# Substitutions in a minibinder against Cytophagales yeeZ

The binder covers a surface of the Cytophagales protein yeeZ built from loops, helices and strands, where prolines, tyrosines and exposed backbone lie among charged side chains. The binder has 73 residues in three helices, and its second helix supplies much of the contact. Every structure and binding outcome described here is predicted by computation rather than measured.

Target sequence: MMNTSKRTCSLIGLGWLGLPLAERLLTLGYRVSGSTTTPDKVATLRHKGIHAIELRLSPAPEGDLPTLLDTDVLVVNVPPRAGQFGDQYHPEQMRLLAEAVRGSRIQHIIYVSSTSVYPELSRDVYEEDVQSPAQSAAPALATAEQYWLALAPERAVTVVRCAGLMGGSRIPGKYVAGRTVESGTLPVNYLHQVDAVGLLSAVIEQGLAGTFNAVAPQHPTREAVYRQSCAAFGYAEPTFVTPDKPLPFKRINGDRLTQATAYRFVYPDPLSFPYQP

Starting binder sequence: DDDSRSDEQIDRLWAVAERKARRYVEANGLSPSRVQDYAEIFFGRFFEMMLVYSSDIGSEEGFQELLDDFDDL

Modelled complex:
């Protein structure tokens, strides 16, 4: 007799974050399906144990969406492509996808969003600071969040506003090499890839619902982070000057998610983030 | 090779950050003298949006995709 209690998870978006998340879920005992727009990746994904399904959102779903939606848990991690198609493209993709989910058996939806929704409030920033597109620095992304949240409470819906994801070749100091920087005193809001995967896995395992910031708990200055990565990787040292007046900033507070999940960060301090250039 | 490409990518990123800052300053009725302030802020925010993208910023195609989205978000 086959055991039918194994939980299933589908990921729409198997990119830089989605693939390591899928691999983590496999180690946790999930059956994992994932979408790709790249037919060449199907064999590689199957070798990893992922049920790869070709799907494109243009903005309407093209491909075997019904198979992807035959799942207990859905993770949505889709790039907006606003530069190519305008800022309403991603909200329309999310509207159409959410309507298809409404008729499904999915119990838990995780939408991967960004702390880009927050304006520069010059203080600690909490999830309640953006509850609508009108409050947001990125109204289209906030609109996309709202389409998913409208499926609650009939289903558990989680919006995870991830901070700047770092690791691999994503090295901050590269882009300030040799320049004069006035923003050196501003705090960073980063999250290492390992901890992004860890936090999303905890959300999935616990069936956690709501809107959450995901960010490393420490917020060193841009100066500290830029100097460290420039020195470590041989980029030209930037010059830091004090601005005539304080610059606006934001410091993203992630305590809600950390406390709800009891998650312990592997990399709580951006000054200690490992990179692979 | 990589030094030459890096300089070009850096210039493009700063140009986009300035363009975003100009739009922001205009939309919020702020003085045009604030454009450079907001360009500095937005430049650093480029890294905060990278989480939702699958693109490898080590490749030109991946960098351009992220940069285009940064411009519009």
């Amino acid at each position: 007799m086959m055991n039918t209690s194994k939980r299933t998870c589908s990921l729409i978006g198997l990119g830089w974050l989605g693939l390591p998340l899928a691999e983590r879920l496999l180690t946790l005992g999930y059956r994992v399906s994932g979408s790709t727009t790249t037919p060449d990746k199907v064999a590689t994904l199957r070798h990893k144990g992922i049920h790869a399904i070709e799907l494109r959102l243009s903005p309407a779903p093209e491909g075997d969406l019904p198979t992807l939606l035959d799942t207990d848990v859905l993770v949505v991690n889709v790039p907006p492509r606003a530069g190519q198609f305008g800022d309403q493209y991603h909200p329309e993709q999310m509207r159409l996808l959410a309507e298809a989910v409404r008729g499904s058996r999915i119990q838990h939806i995780i939408y991967v969003s960004s702390t880009s929704v927050y304006p520069e409030l010059s203080r600690d920033v909490y999830e309640e600071d953006v509850q609508s597109p009108a409050q947001s620095a990125a109204p289209a992304l906030a609109t996309a969040e709202q389409y998913w949240l409208a499926l609650a409470p009939e289903r558990a819906v989680t919006v995870v506003r991830c901070a700047g994801l770092m690791g691999g070749s994503r090295i901050p100091g590269k882009y300030v090499a040799g320049r004069t920087v006035e923003s050196g005193t501003l705090p960073v809001n980063y999250l290492h890839q390992v901890d992004a995967v860890g936090l999303l896995s905890a959300v999935i395992e616990q069936g956690l619902a709501g809107t959450f910031n995901a960010v490393a708990p420490q917020h060193p200055t841009r100066e500290a982070v830029y100097r460290q990565s420039c020195a470590a990787f041989g980029y030209a040292e930037p010059t830091f000057v004090t601005p005539d007046k304080p610059l606006p900033f934001k410091r993203i507070n992630g305590d809600r998610l950390t406390q709800a999940t009891a998650y312990r960060f592997v990399y709580p301090d951006p000054l200690s983030f490992p990179y692979q250039p | 090779d990589d030094d030459s490409r890096s300089d070009e990518q850096i210039d493009r990123l700063w140009a986009v950050a300035e363009r975003k800052a100009r739009r922001y300053v205009e939309a919020n009725g702020l003085s045009p003298s604030r454009v450079q302030d907001y360009a500095e802020i937005f430049f650093g925010r480029f890294f905060e949006m990278m989480l939702v993208y699958s693109s490898d910023i080590g490749s030109e195609e991946g960098f351009q995709e992220l940069l285009d989205d940064f411009d519009d978000l």

Each mutant is made from the baseline, the best design so far, and compared with it. All substitutions are in the binder.

Mutant 1. Glutamate 48 to valine with isoleucine 57 to alanine gives a predicted loss. In the baseline, Glu48 on the second helix lies against target Gly164 and hydrogen-bonds to Asn189, while loop residue Ile57 rests on target Tyr175. Valine cannot make that bond and alanine offers less nonpolar surface. Either could matter, but the mutant cannot be placed reliably on the target.

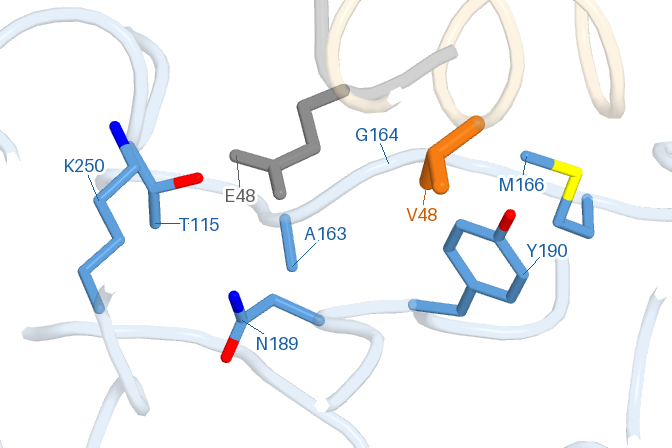
Glutamate 48 to valine, overlaid on the baseline pose, with the old side chain gray, the new one orange and target residues, including Gly164 and Asn189, blue. The close-ups each come from a single predicted structure, whose polar contacts are dashed; the description keeps to bonds found in a majority of the models.

Mutant 2. With isoleucine 41 to aspartate and arginine 45 to aspartate, computed binding goes down. On the second helix, Ile41 touches target Glu120 and Pro248, and Arg45 forms a salt bridge with that same glutamate. The mutant's position is uncertain, but replacing a hydrophobic group and a positive charge with acids plausibly repels Glu120.

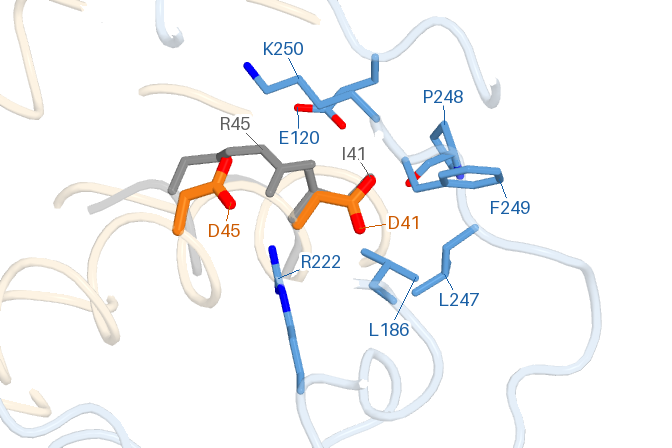
Isoleucine 41 and arginine 45 to aspartate, overlaid on the baseline pose near target Glu120 and Pro248.

Mutant 3. Changing phenylalanine 47 to leucine and tyrosine 53 to lysine brings a predicted loss. Binder Phe47 sits among target Met166, Pro172, Tyr175 and Tyr190, while loop residue Tyr53 covers target Pro79 and Pro80. Flat rings probably suit these surfaces better than a smaller or charged side chain, although no dependable arrangement emerges to show the new contacts.

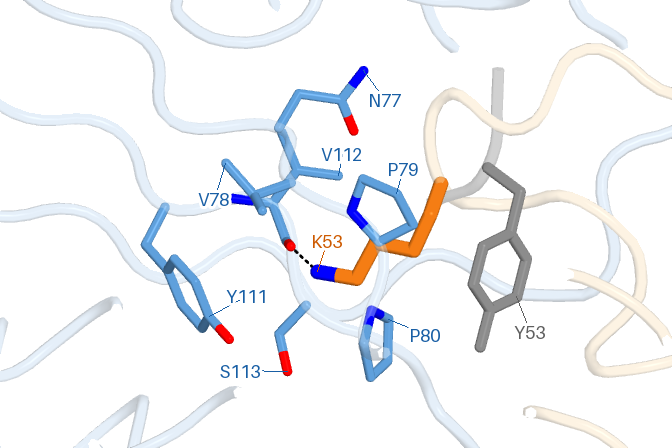
Tyrosine 53 to lysine, beside target Pro79 and Pro80.

Mutant 4. Glycine 44 to glutamate together with serine 55 to glycine produces a large predicted gain. Gly44, midway along the second helix, only grazes target Arg222 and Tyr226. Glu44 reaches across to hydrogen-bond with target Tyr190 and Tyr226 and lie against Arg222, a favorable setting for a carboxylate. Binder loop position 55 goes from brushing target Arg170 to having no lasting contact. Glu44 is the likelier cause, though neither substitution is tested alone. Both enter the baseline.

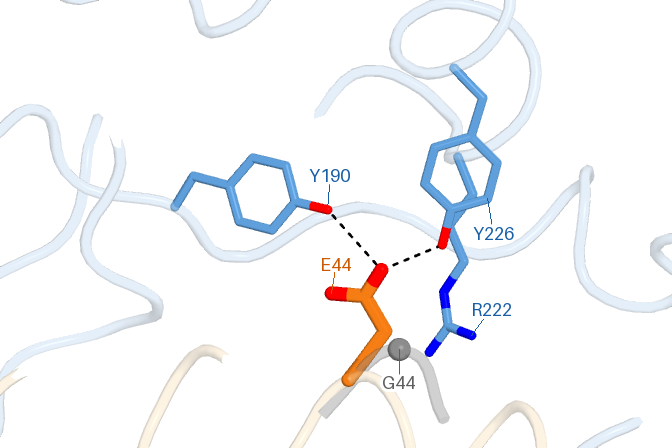
Glycine 44 to glutamate, with target Tyr190, Arg222 and Tyr226.

Mutant 5. Aspartate 69 to glutamate sends computed binding down. From the third helix, Asp69 rests on target Arg81 and hydrogen-bonds to the backbone of Ala82 and Gly83. The longer Glu69 lies against target Pro80 and Ala82, keeping only the bond to Ala82. Since the charge is unchanged, the extra methylene may place the acid less comfortably against this loop.

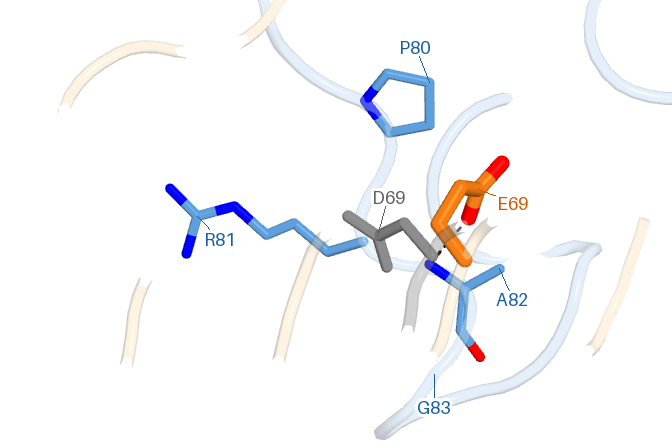
Aspartate 69 to glutamate, along target Pro80 to Gly83.

Mutant 6. Leucine 51 to alanine and serine 54 to aspartate yield a predicted gain. Leu51 contacts target Cys162 and Leu165, and the smaller Ala51 retains Cys162. In the binder's loop, Ser54 scarcely reaches the target, whereas Asp54 settles against target Gly15 and Pro79 and makes a backbone-to-backbone hydrogen bond with Trp16. Less bulk near the helix's end may let the loop sit closer. Both substitutions are carried forward.

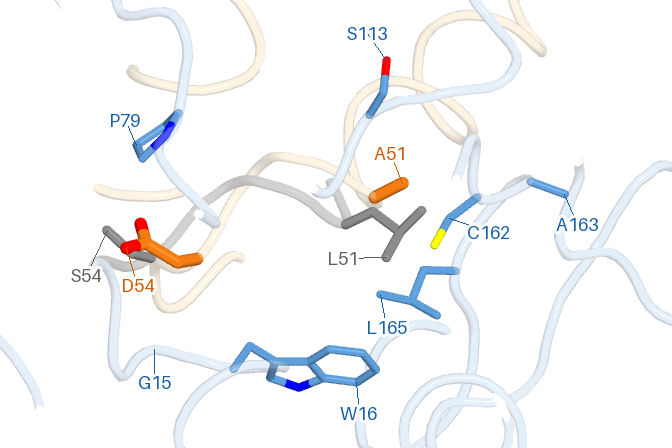
Leucine 51 to alanine and serine 54 to aspartate, near target Gly15, Trp16, Cys162 and Leu165.

Mutant 7. On changing aspartate 37 to glycine, computed binding goes up. Asp37, early in the second helix, touches target Leu247 but holds its negative charge near target Glu182. Gly37 instead hydrogen-bonds to Glu182 through its backbone, and binder Ser33 gains a bond to target Asp244. Relief of repulsion probably outweighs glycine's usual cost to a helix. This mutant becomes the baseline.

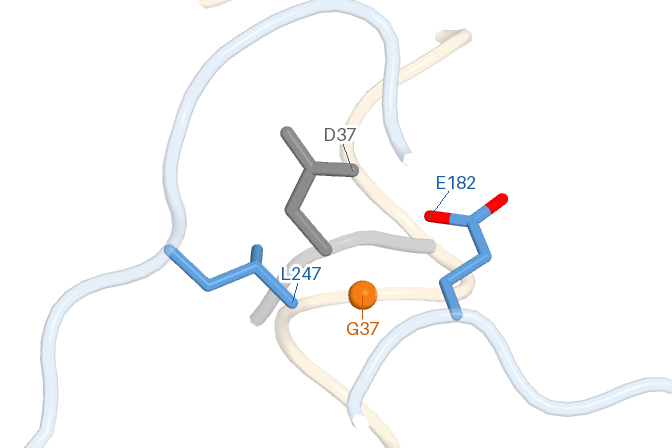
Aspartate 37 to glycine, with target Glu182 and Leu247.

Mutant 8. Tyrosine 38 to lysine plus phenylalanine 43 to methionine results in a predicted loss. Both rings project from the second helix, Tyr38 onto target Pro248 and Phe43 onto target Tyr175 and Val176. Lys38 finds no stable partner, and Met43 keeps only Tyr175. Binder Arg34 also loses its bonds to the target backbone. Looser packing may be responsible, but the substitutions' effects cannot be separated.

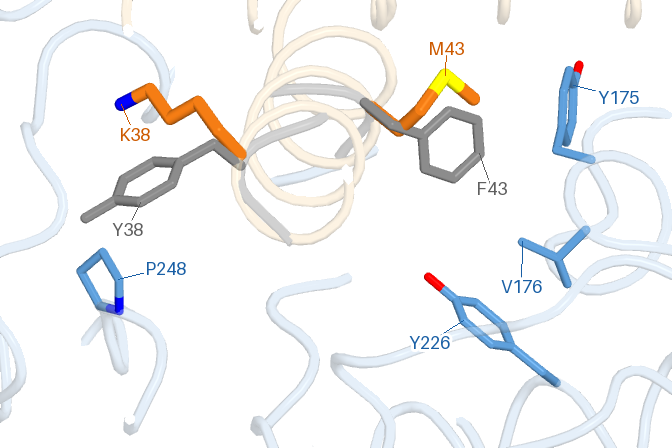
Tyrosine 38 to lysine and phenylalanine 43 to methionine, near target Tyr175, Val176 and Pro248.

Mutant 9. Computed binding with tyrosine 38 to phenylalanine and aspartate 54 to threonine goes down. Phe38 preserves the ring contact with target Pro248, and Thr54 keeps target Gly15 while adding Asn77 and Pro79. Elsewhere, binder Tyr53 slips off target Pro80, and binder Asp72 off target Gly83. These mixed changes do not clearly explain the result.

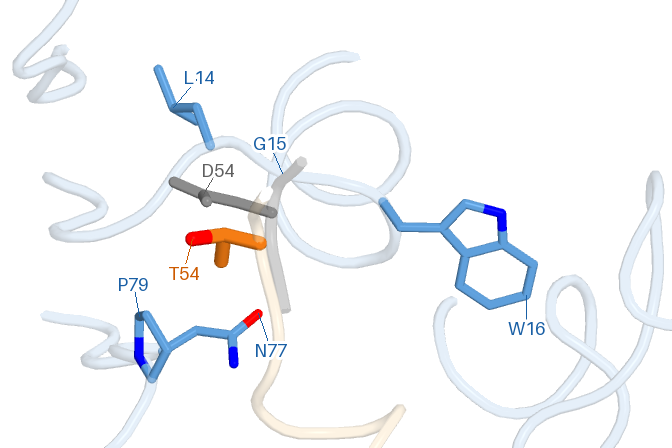
Aspartate 54 to threonine, beside target Gly15, Asn77 and Pro79.

Mutant 10. Isoleucine 41 to phenylalanine with aspartate 69 to tyrosine leaves computed binding about level, so the baseline stands. Phe41 retains target Glu120 and Pro248 but loses Leu247. Tyr69 gives up hydrogen bonds to the target backbone from Arg81 to Gly83 and leans on Pro80. Those bonds therefore appear replaceable, perhaps by ring packing that glutamate cannot offer, though the two substitutions could also offset each other.

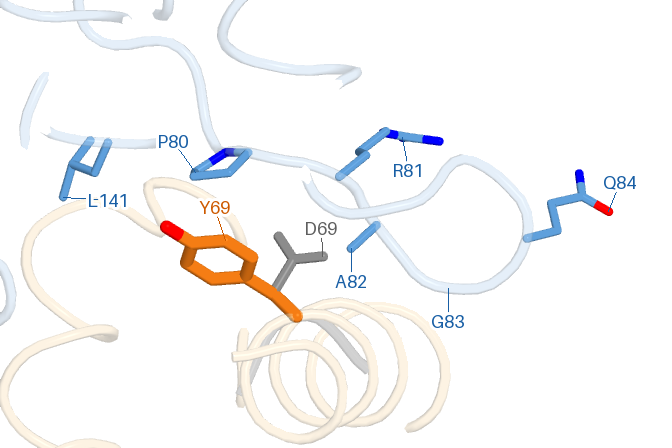
Aspartate 69 to tyrosine, along target Pro80 to Gln84.

Mutant 11. For arginine 34 to methionine and methionine 50 to arginine, the outcome is a predicted loss. Met34 still touches target Lys245 but lacks arginine's hydrogen bonds to the backbone there and at Pro246. At the helix's other end, Met50 lies against target Arg170 and Tyr175. Arg50 loses Tyr175 and a backbone hydrogen bond to Arg170, and sets a positive charge beside that arginine. Repulsion is a plausible contributor.

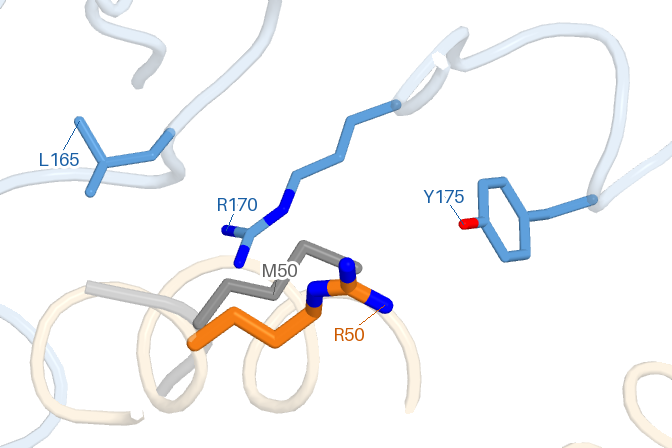
Methionine 50 to arginine, with target Leu165, Arg170 and Tyr175.

Mutant 12. Returning aspartate 54 to serine makes little difference to computed binding and is not retained. Asp54's contact with target Gly15 gives way to a main-chain hydrogen bond with Trp16. The acid seems dispensable, which suggests that Ala51 accounts for more of the predicted gain in mutant 6.

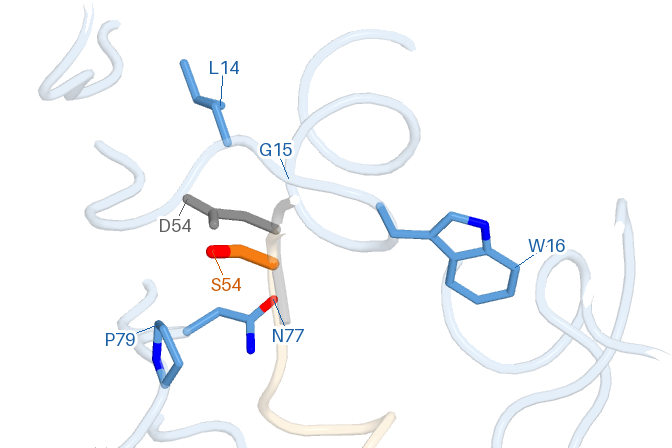
Aspartate 54 to serine, beside target Gly15 and Trp16.

Mutant 13. Arginine 34 to glutamate and tyrosine 38 to glutamine give no clear predicted gain or loss. Glu34 exchanges arginine's bonds to the target backbone for a salt bridge with target Lys245, while Gln38 lets go of target Pro248. The new charge pair may compensate for the missing ring, or both positions may be tolerant. The baseline is kept.

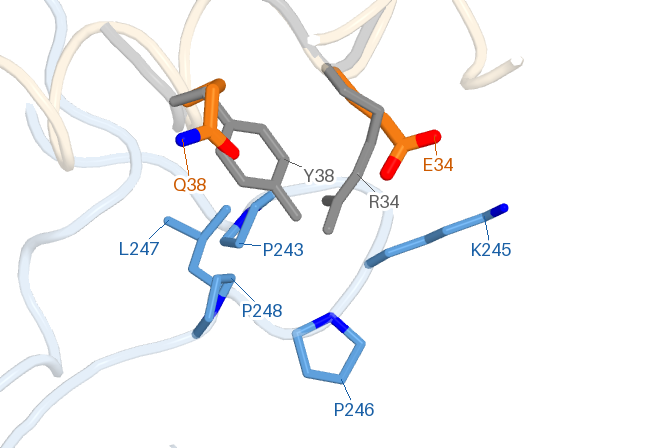
Arginine 34 to glutamate and tyrosine 38 to glutamine, near target Lys245 and Pro248.

Mutant 14. After phenylalanine 43 to leucine, computed binding holds roughly steady. Leu43 stays on target Tyr175 but no longer reaches Val176, much like Met43 in mutant 8. Losing Val176 alone is thus unlikely to explain that earlier result, and a nonaromatic hydrophobic side chain seems adequate here. The baseline retains Phe43.

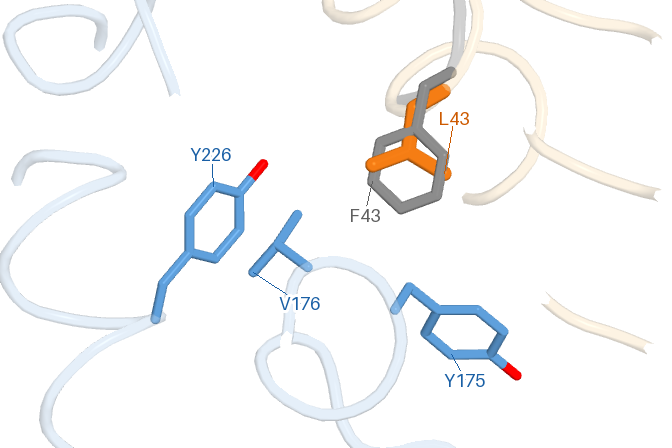
Phenylalanine 43 to leucine, with target Tyr175, Val176 and Tyr226.

Mutant 15. Glutamate 48 to arginine combined with valine 52 to leucine takes computed binding down. Glu48 hydrogen-bonds to target Ser114 and Thr115 and forms a salt bridge with Lys250, whereas Arg48 makes only glancing contact. Binder position 52 shifts from target Pro80 to Pro79, and binder Arg45 loses its salt bridge to target Glu120. Charge reversal near a lysine is the likelier cause, though it is not isolated.

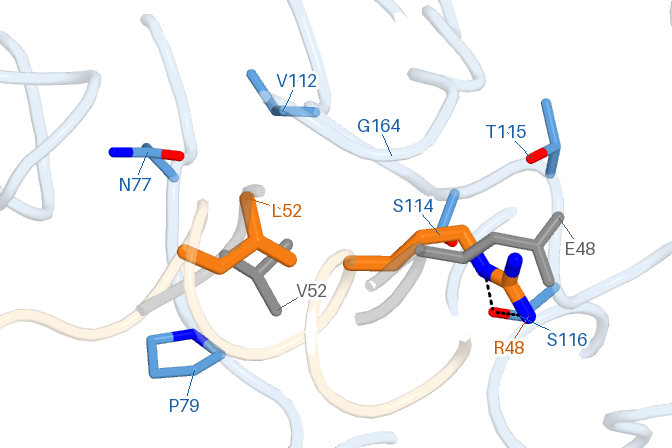
Glutamate 48 to arginine and valine 52 to leucine, near target Pro79, Ser114 and Thr115.

The best design overall is mutant 7, a large predicted gain over the start, with a confidently modelled interface. It carries Gly37, Glu44, Ala51, Asp54 and Gly55.

Final binder sequence: DDDSRSDEQIDRLWAVAERKARRYVEANGLSPSRVQGYAEIFFERFFEMMAVYDGDIGSEEGFQELLDDFDDL

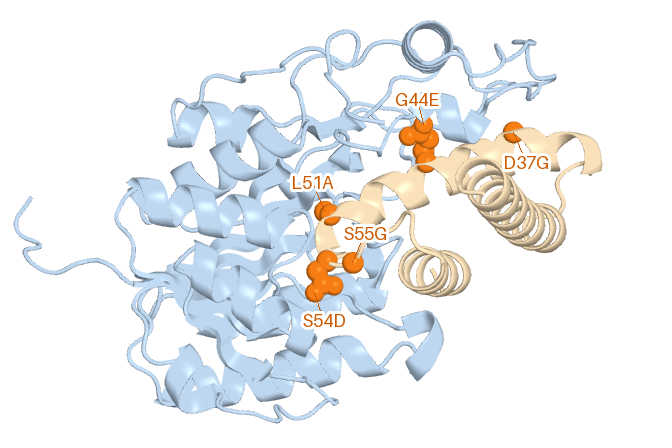
The final complex, with the target pale blue, the binder pale orange and side chains that differ from the start as orange spheres.

The predictions favor a second helix that combines well-placed acids with hydrophobic packing. Its main polar anchors appear to be Glu44, facing target Tyr190, Arg222 and Tyr226, and Glu48, facing target Thr115 and Lys250. Binder Glu40, never varied, bonds to target Ser183, and binder Arg45 pairs with target Glu120. The favored designs have rings at binder positions 47 and 53, hydrophobic side chains at 41, 43 and 50, and small residues at 37 and 51, though much of this evidence comes from paired substitutions. Position 54 accepts serine or aspartate, and position 69 prefers aspartate to glutamate.

The predictions chiefly disfavor like charges across the interface: an acid at binder position 37 beside target Glu182, acids at 41 and 45 beside target Glu120, and probably arginine at 48 or 50, near target Lys250 and Arg170 respectively.